Antibody Fv substitutions against a DUF3024 domain-containing protein

Target, a DUF3024 domain-containing protein: MAPWVYDPQSGGVKIPPRIFDEICKKAEIFASSRAWYPKTQLKLRFKSQFCYVDTFEEGDLRLMPLCRLRHFNQERWSFAVFTYGNERYEPCWFPDGKSEGTLEAALEVCEQFIV

Starting Fv, numbered sequentially along each chain: VH: EVQLQESGPSLVKPSQTLSLTCSVTGDSIDDHAWSWIRKFPGNKLEYMGYILAGYLADYHPSLKSRISITRDTSKNQYYLQLNSVTTEDTATYYCARAPFDYWGQGTSVTVSS VL: DIVLTQSPATLSVTPGDSVSLSCRASQSISSYLHWYQQKSHESPRLLIKYGTELLSGIPSRFSGSGSGTDFTLSINSVETEDFGMYFCQQQSPQLVTFGGGTKLEIK

The predicted pose of the binder on its target:
């Protein structure tokens, strides 16, 4: 498998397990600054090049899909938002209109869809 | 400087397919979401859909059954195809780059017998 | 579906007046709302992004405020070049939507 694929809505690079904690820490730091925190919190799951971000509320074990992040490197991600109307992850662009950006920039777009 | 320009027919008969081209200079169409937007008589804007690098993401729900947005990166162009047009598709059609900081000049399309 | 409702539909003013244009979202969109101006025979021009961020090159008499569901575009001391249509716009991964527009016209 190539370590990098130019197409930001396909391919990607497997997330090395050694950086999972760093990615989770970035997501928690982002969440801790937001108005919906701590009532709503993020839970991350990793699978190959993907980081799935779910939400949950305090005292509730049910996870609600929020988005799927696609890894190219620690500073370059693409993402798709989970839409409950279609029950699928749909590609989305970053605030600057580009297909790639930082993990925090992707989460900033996705937070508008927290249920 | 980024520039977008629409081209295509100004008159299309009902039931035919409307095909438009957006030619982009000053930027690669690989970097952003590239959109089609139309303005109806009466000054109402409708977002039609977009193509995002490597994947087509979404269309307006009312158009999904008859719209296609495609690209040719070697020509730095992207395209609108709208099938089975009616007089209600008469509008000025714009291409635009997300986050919609650059727009084409618009091309007026009339659907009439 | 997120519906953006703009009011008033038409504003008739004299140059020098200050005005406020309203955009209301059918559900919270946080600060993810943008404002456009469209003059006759021109393409839309982005004025303000994310509710309050004035784009470079836009006169400082334009400002945006609001978050959640209620957003306002303000023009302090309208100039003759400001007449035209104003649209708000939001984006979602399923659908970008525009408001119905407010026409700013000379009295």
């Amino acid at each position: 498998m190539a370590p990098w694929v130019y197409d930001p809505q396909s391919g990607g690079v497997k997330i090395p397990p050694r950086i999972f904690d760093e990615i989770c820490k970035k997501a928690e730091i982002f969440a801790s600054s937001r108005a919906w925190y701590p009532k709503t919190q993020l839970k991350l799951r990793f699978k190959s090049q993907f980081c799935y971000v779910d939400t949950f509320e305090e005292g509730d074990l049910r996870l609600m899909p929020l988005c799927r992040l696609r890894h190219f490197n620690q500073e370059r991600w693409s993402f798709a938002v989970f839409t409950y109307g279609n029950e699928r992850y749909e590609p989305c662009w970053f605030p600057d209109g580009k297909s790639e950006g930082t993990l925090e920039a992707a989460l900033e777009v996705c937070e508008q869809f927290i249920v | 400087e980024v520039q977008l320009q629409e081209s295509g027919p100004s008159l299309v008969k009902p039931s035919q397919t409307l095909s438009l081209t957006c030619s982009v200079t000053g930027d690669s169409i690989d970097d952003h979401a590239w959109s089609w937007i139309r303005k109806f008589p009466g000054n109402k804007l409708e977002y039609m859909g977009y193509i995002l690098a490597g994947y087509l993401a979404d269309y307006h729900p009312s158009l999904k059954s008859r719209i296609s947005i495609t690209r040719d990166t070697s020509k730095n162009q992207y395209y609108l195809q709208l099938n089975s047009v009616t007089t209600e598709d008469t509008a000025t059609y714009y291409c635009a780059r997300a986050p919609f900081d650059y727009w084409g000049q618009g091309t007026s399309v009339t659907v009439s017998s | 579906d997120i519906v953006l409702t703009q009011s008033p539909a038409t504003l008739s003013v004299t140059p020098g007046d200050s005005v406020s244009l309203s955009c209301r979202a059918s559900q919270s969109i946080s600060s993810y709302l943008h404002w456009y101006q469209q003059k006759s025979h021109e393409s839309p021009r982005l004025l303000i992004k994310y509710g309050t961020e004035l784009l470079s090159g836009i006169p400082s008499r334009f400002s945006g405020s609001g978050s959640g569901t209620d957003f306002t575009l303000s023009i302090n001391s309208v100039e003759t070049e400001d007449f035209g249509m104003y649209f708000c716009q939001q984006q979602s991964p399923q659908l970008v939507t525009f408001g119905g527009g407010t026409k700013l016209e000379i009295k």

All structures, and all calls on whether a substitution helped, hurt or preserved binding, were computed rather than measured.

1. Upon changing heavy-chain Leu52 to Phe, the complex with the target was predicted to form far less readily. In the starting design, this CDR-H2 leucine rested against target Ser99. The variant could not be placed reliably on the target, so there were no new contacts to compare. Phenylalanine is also hydrophobic, which suggested that the trouble lay in fitting a larger, flat ring where a branched side chain had been. The starting sequence remained the working design.

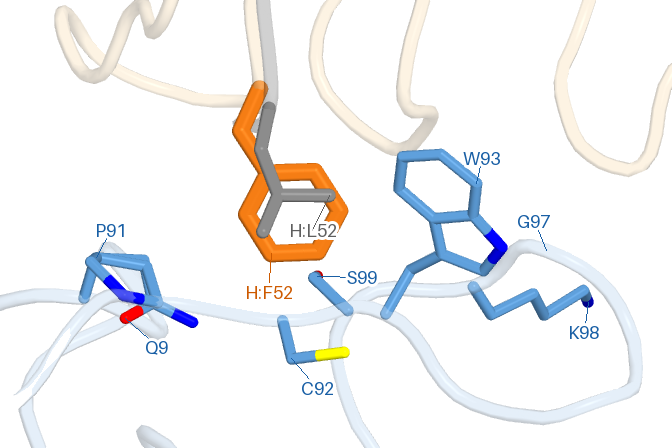
Heavy-chain Leu52 to Phe, overlaid on the earlier pose, with the old side chain in gray, the new one in orange and target residues including Pro91, Trp93 and Ser99 in blue. The close-ups each come from a single predicted structure, whose polar contacts are dashed; the text goes by what most predictions agree on, which may be fewer bonds.

2. Once heavy-chain Ala33 to Leu was introduced, the Fv became a much weaker predicted binder. This CDR-H1 alanine lay against target Trp93, and its backbone was hydrogen bonded to the backbone of target Gly97. No dependable binding mode emerged with leucine. A bond between backbones requires a close approach, so the extra bulk probably could not fit beside the tryptophan without pushing the loop away. Alanine was kept.

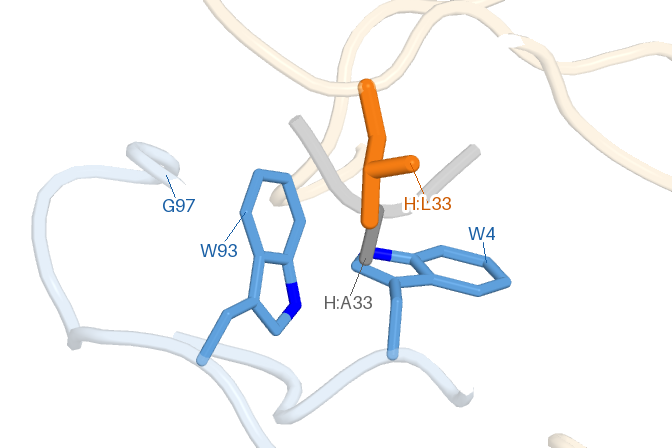
Heavy-chain Ala33 to Leu, with target Trp4, Trp93 and Gly97.

3. Think of heavy-chain Ala98 to Gly as a large downgrade to predicted binding. Ala98, in CDR-H3, also touched target Trp93, and the glycine variant had no well-defined position on the target. Glycine removes the methyl group and frees the backbone. Either lost nonpolar contact with the indole ring or a floppier loop could have been responsible, and the substitution was dropped.

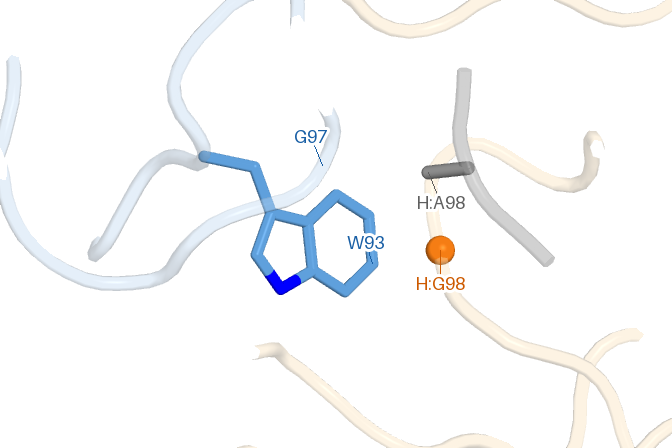
Heavy-chain Ala98 to Gly, with target Trp93 and Gly97.

4. Under heavy-chain Pro99 to Lys, modelled affinity for the target went down sharply. This CDR-H3 proline sat against target Asp96. A lysine near an aspartate might seem to offer a salt bridge, but the modelled complex was too uncertain to support one. The proline's compact ring and its restraint on the backbone may have mattered more than charge pairing. The working design was unchanged.

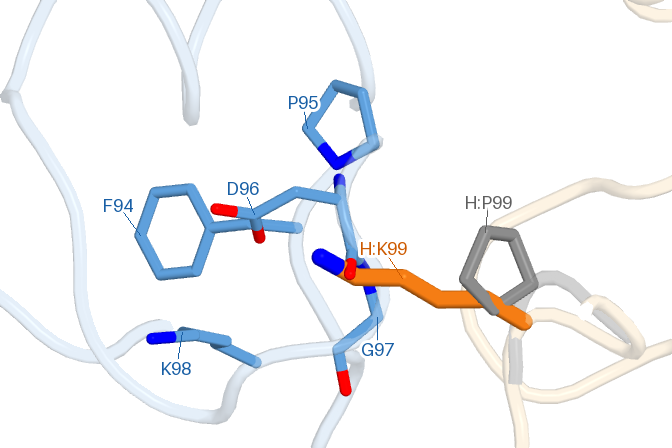
Heavy-chain Pro99 to Lys, overlaid on the earlier pose, with the target stretch from Phe94 to Lys98.

5. Upon changing heavy-chain Pro99 to Thr, the complex was expected to form much less readily. Threonine is nearer to proline in size and could in principle hydrogen bond to target Asp96, which the proline had contacted. Yet it also gave no trustworthy bound structure. That pointed toward a need for the ring itself, since a short side chain did not rescue the position. Proline stayed.

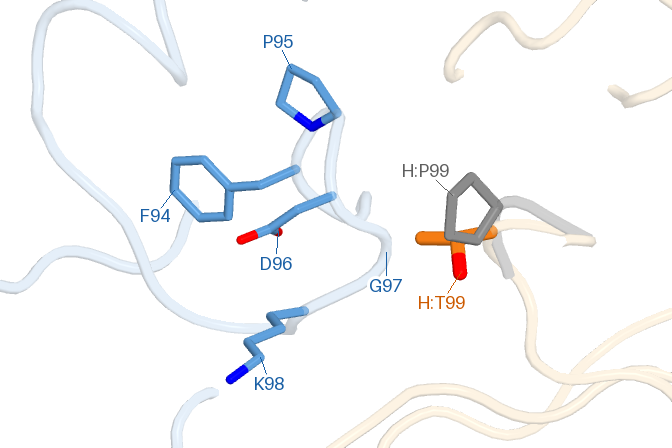
Heavy-chain Pro99 to Thr, overlaid on the earlier pose, near target Pro95, Asp96 and Gly97.

6. Once heavy-chain Tyr50 to Ile was introduced, the Fv was predicted to bind far more weakly. This CDR-H2 tyrosine hydrogen bonded to the backbone of target Pro91 and leaned on target Trp93. Isoleucine has neither the hydroxyl nor the broad aromatic face, and the variant's placement was unresolved. Both features plausibly mattered, though this trial could not separate them. Tyrosine was retained.

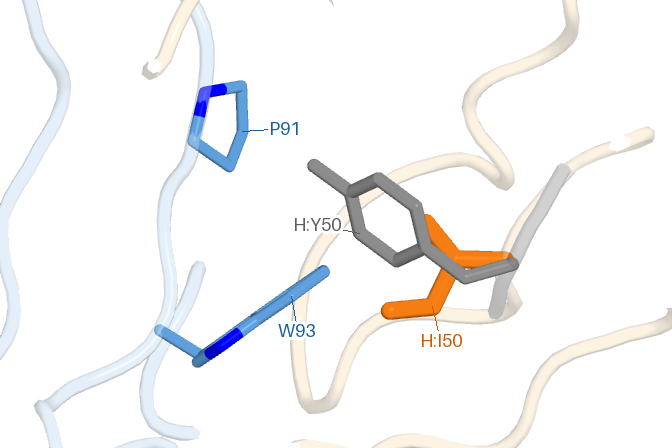
Heavy-chain Tyr50 to Ile, overlaid on the earlier pose, with target Pro91 and Trp93.

7. Heavy-chain Asp31 to Glu amounted to a downgrade in computed binding, though a less severe one than the preceding substitutions. This CDR-H1 aspartate only grazed target Lys98 and Ser99. Glutamate keeps the charge and adds just a methylene, yet it left the binding mode uncertain. Such faint starting contacts did not explain the loss. The working design kept aspartate.

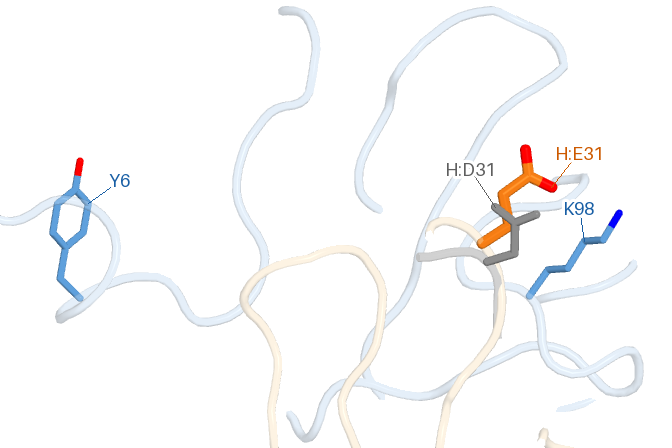
Heavy-chain Asp31 to Glu, with target Tyr6 and Lys98.

8. Under heavy-chain Leu52 to Gln, predicted affinity fell steeply. An amide could conceivably have hydrogen bonded to target Ser99, which the leucine touched, but no credible complex emerged. With both an aromatic and a polar replacement faring badly, the position seemed to favor leucine's combination of moderate size and nonpolar surface. Leucine stayed in place.

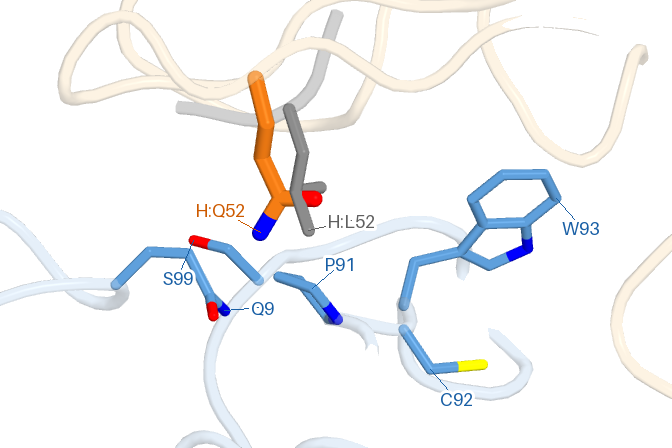
Heavy-chain Leu52 to Gln, overlaid on the earlier pose, with target Gln9, Pro91, Cys92, Trp93 and Ser99.

9. Upon changing heavy-chain Pro99 to Tyr, the complex was computed to form far less readily. Tyrosine offered much more surface than proline had presented to target Asp96, but the prediction was too unsettled to assign it any contacts. Crowding was possible, although the simplest reading was the one shared with lysine and threonine: the loop had lost the ring that shaped it. The substitution was set aside.

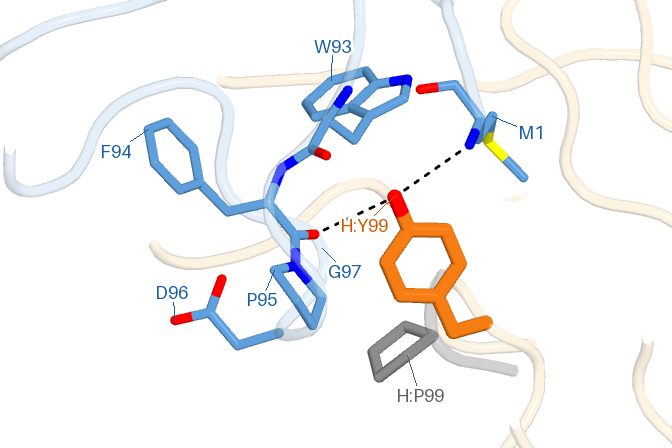
Heavy-chain Pro99 to Tyr, with target Met1 and the target stretch from Trp93 to Gly97.

10. Once heavy-chain His32 to Tyr was introduced, the Fv became a tighter predicted binder. The CDR-H1 histidine had lain against target Gly97 and Lys98, and tyrosine kept those same partners. Elsewhere, light-chain Gln94 gained a contact with target Glu90. The larger ring may have covered the exposed glycine backbone and the aliphatic part of the lysine more fully, although the contacts alone did not establish why it helped. Heavy-chain Tyr32 was carried forward into the working design.

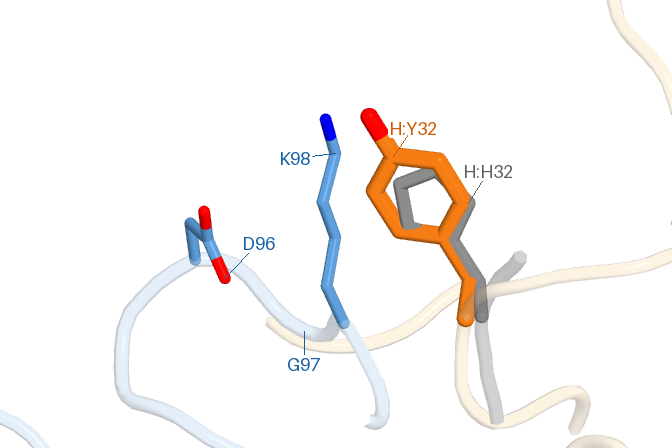
Heavy-chain His32 to Tyr, with target Asp96, Gly97 and Lys98.

11. Think of heavy-chain Pro99 to Val as a major downgrade to predicted binding relative to the new working design. Valine is nonpolar and close to proline in size, so it might have supplied a similar surface against target Asp96. Instead, the Fv had no reliable orientation on the target. This strengthened the inference that proline contributed backbone geometry that an ordinary hydrophobic residue could not supply. Valine was not adopted.

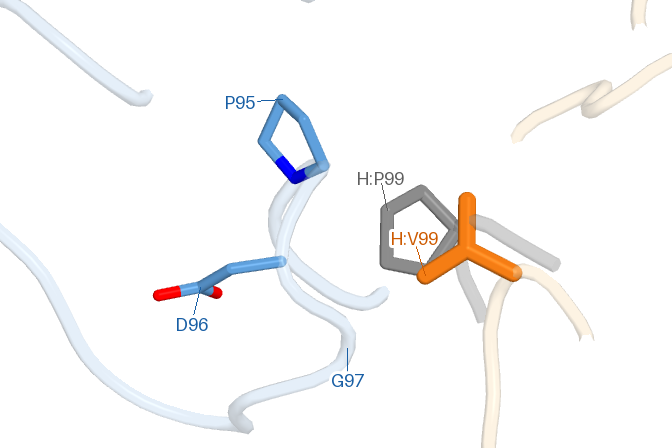
Heavy-chain Pro99 to Val, with target Pro95, Asp96 and Gly97.

12. Under heavy-chain Ala33 to Leu, now next to heavy-chain Tyr32, computed affinity again dropped a long way. Alanine's contact with target Trp93 and its backbone bond to target Gly97 gave way to a complex too uncertain to interpret. The neighboring tyrosine had apparently made no room for a larger side chain, and the working design kept alanine.

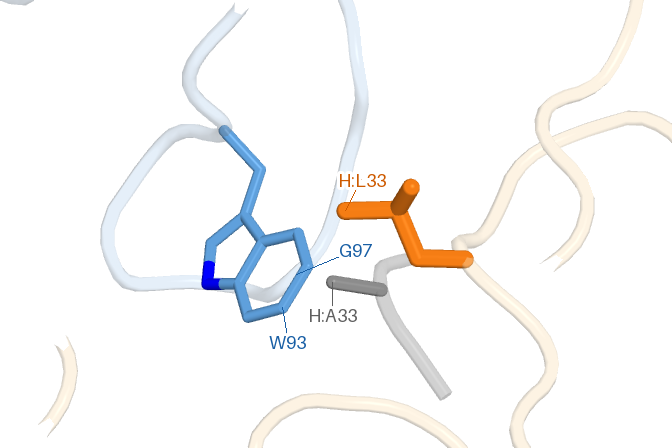
Heavy-chain Ala33 to Leu, with target Trp93 and Gly97.

13. Upon changing heavy-chain Leu56 to Tyr, the complex was predicted to form more readily. The CDR-H2 leucine had made no consistent contact with the target, whereas tyrosine settled against target Pro91. Aromatic faces pair well with proline rings, which offered a likely reason for the gain. Other contacts shifted too: heavy-chain Leu52 traded target Ser99 for Pro91, heavy-chain Asp31 met target Tyr6, and heavy-chain Gly54 formed a backbone-to-backbone hydrogen bond with that same Tyr6. Light-chain Val96 lost its contact with target Trp93. The benefit may therefore have come partly from this wider adjustment. Heavy-chain Tyr56 joined Tyr32 in the working design.

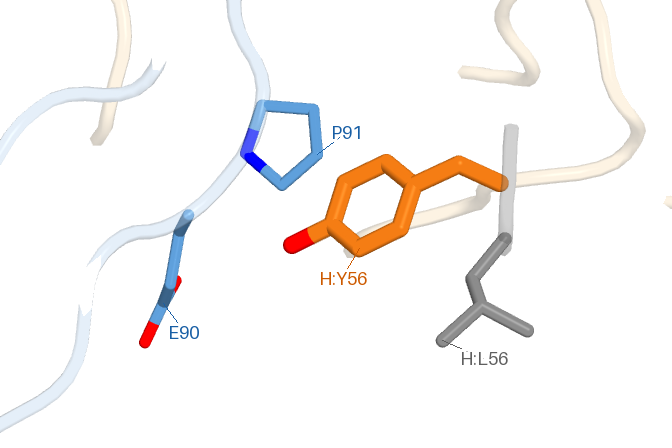
Heavy-chain Leu56 to Tyr, with target Glu90 and Pro91.

14. Once heavy-chain Pro99 to Gly was introduced, the Fv became a weaker predicted binder, though the loss was milder than with the other replacements there. This variant still had an interpretable complex. Where proline had pressed against target Asp96, glycine merely brushed target Trp93, Pro95 and Gly97. Heavy-chain Asp31 also lost its contacts with target Tyr6 and Lys98 and its hydrogen bond to the backbone of target Ser99. Glycine could perhaps adopt the required loop shape without holding it firmly, with effects that reached CDR-H1. Proline was kept.

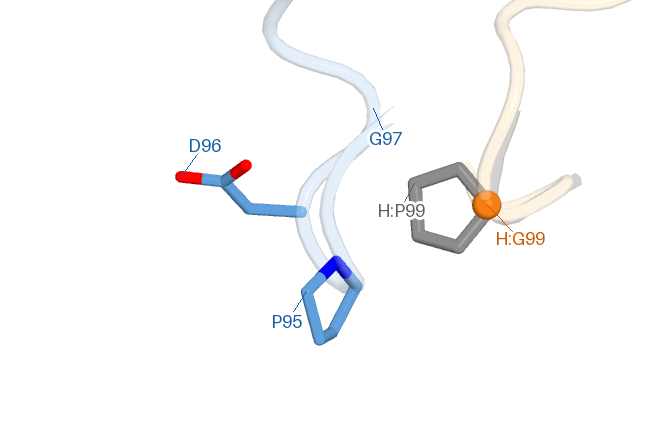
Heavy-chain Pro99 to Gly, with target Pro95, Asp96 and Gly97.

15. Heavy-chain Ala33 to Leu, made with both new tyrosines present, was a large downgrade to modelled binding. Alanine still sat against target Trp93 and bonded through its backbone to target Gly97, while leucine once more yielded no convincing arrangement. The same result in three backgrounds suggested a local limit on space that neither tyrosine relieved. The working design stayed as it was.

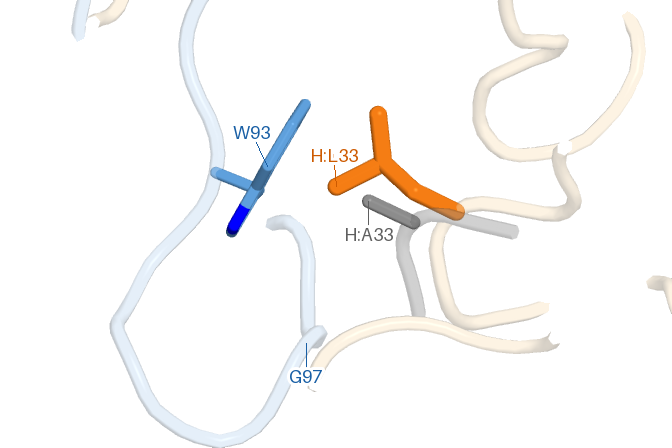
Heavy-chain Ala33 to Leu, beside target Trp93 and Gly97.

The best design overall combined heavy-chain His32 to Tyr with heavy-chain Leu56 to Tyr. It was predicted to bind far better than the starting Fv, with moderate confidence in the modelled interface.

Final sequence: VH: EVQLQESGPSLVKPSQTLSLTCSVTGDSIDDYAWSWIRKFPGNKLEYMGYILAGYYADYHPSLKSRISITRDTSKNQYYLQLNSVTTEDTATYYCARAPFDYWGQGTSVTVSS VL: DIVLTQSPATLSVTPGDSVSLSCRASQSISSYLHWYQQKSHESPRLLIKYGTELLSGIPSRFSGSGSGTDFTLSINSVETEDFGMYFCQQQSPQLVTFGGGTKLEIK

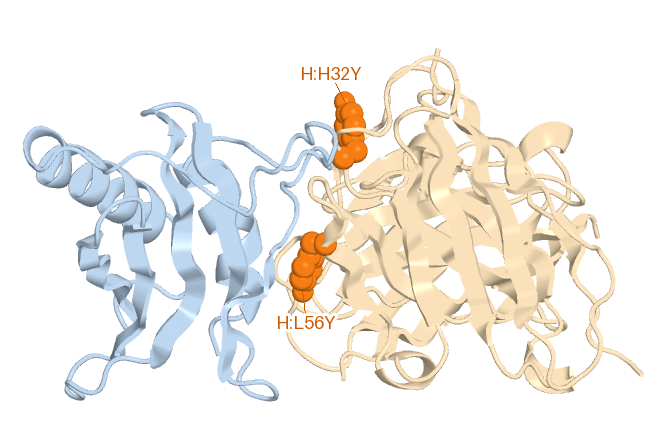
The whole final complex, with the target in pale blue, the Fv in pale orange and the substituted heavy-chain Tyr32 and Tyr56 side chains as orange spheres.

The predictions favored a binder that fitted closely around target Trp93. In the final model, heavy-chain Ala33, Tyr50, Leu52, Ala98 and Phe100 all contacted that residue. The preferred heavy-chain side chains were small at 33 and 98, aliphatic at 52, and aromatic with a hydrogen-bonding hydroxyl at 50, with proline at 99 against target Asp96. Both gains came from tyrosines around this core, heavy-chain Tyr32 over target Gly97 and Lys98, and heavy-chain Tyr56 on target Pro91.

Farther out, heavy-chain Asp31 hydrogen bonded to target Ser99, and heavy-chain Ala53, Gly54 and Tyr55 engaged the target segment containing Val5, Tyr6 and Pro8. Light-chain Tyr32 hydrogen bonded to target Glu111 and the backbone of target Glu108, light-chain Pro93 touched target Cys92 and Phe113, and light-chain Gln94 met target Thr83. Heavy-chain Asp58 remained close to the like-charged target Glu90, a possible repulsion. Of these outer positions only Asp31 was varied, so the preferences of the rest remained unknown.

On the heavy chain, the predictions argued against adding bulk at Ala33, removing the methyl of Ala98, lengthening Asp31, trading Tyr50 for isoleucine, putting phenylalanine or glutamine at Leu52, and every replacement tried at Pro99. They favored preserving the snug core and its backbone hydrogen bonds while adding tyrosine surface at positions 32 and 56.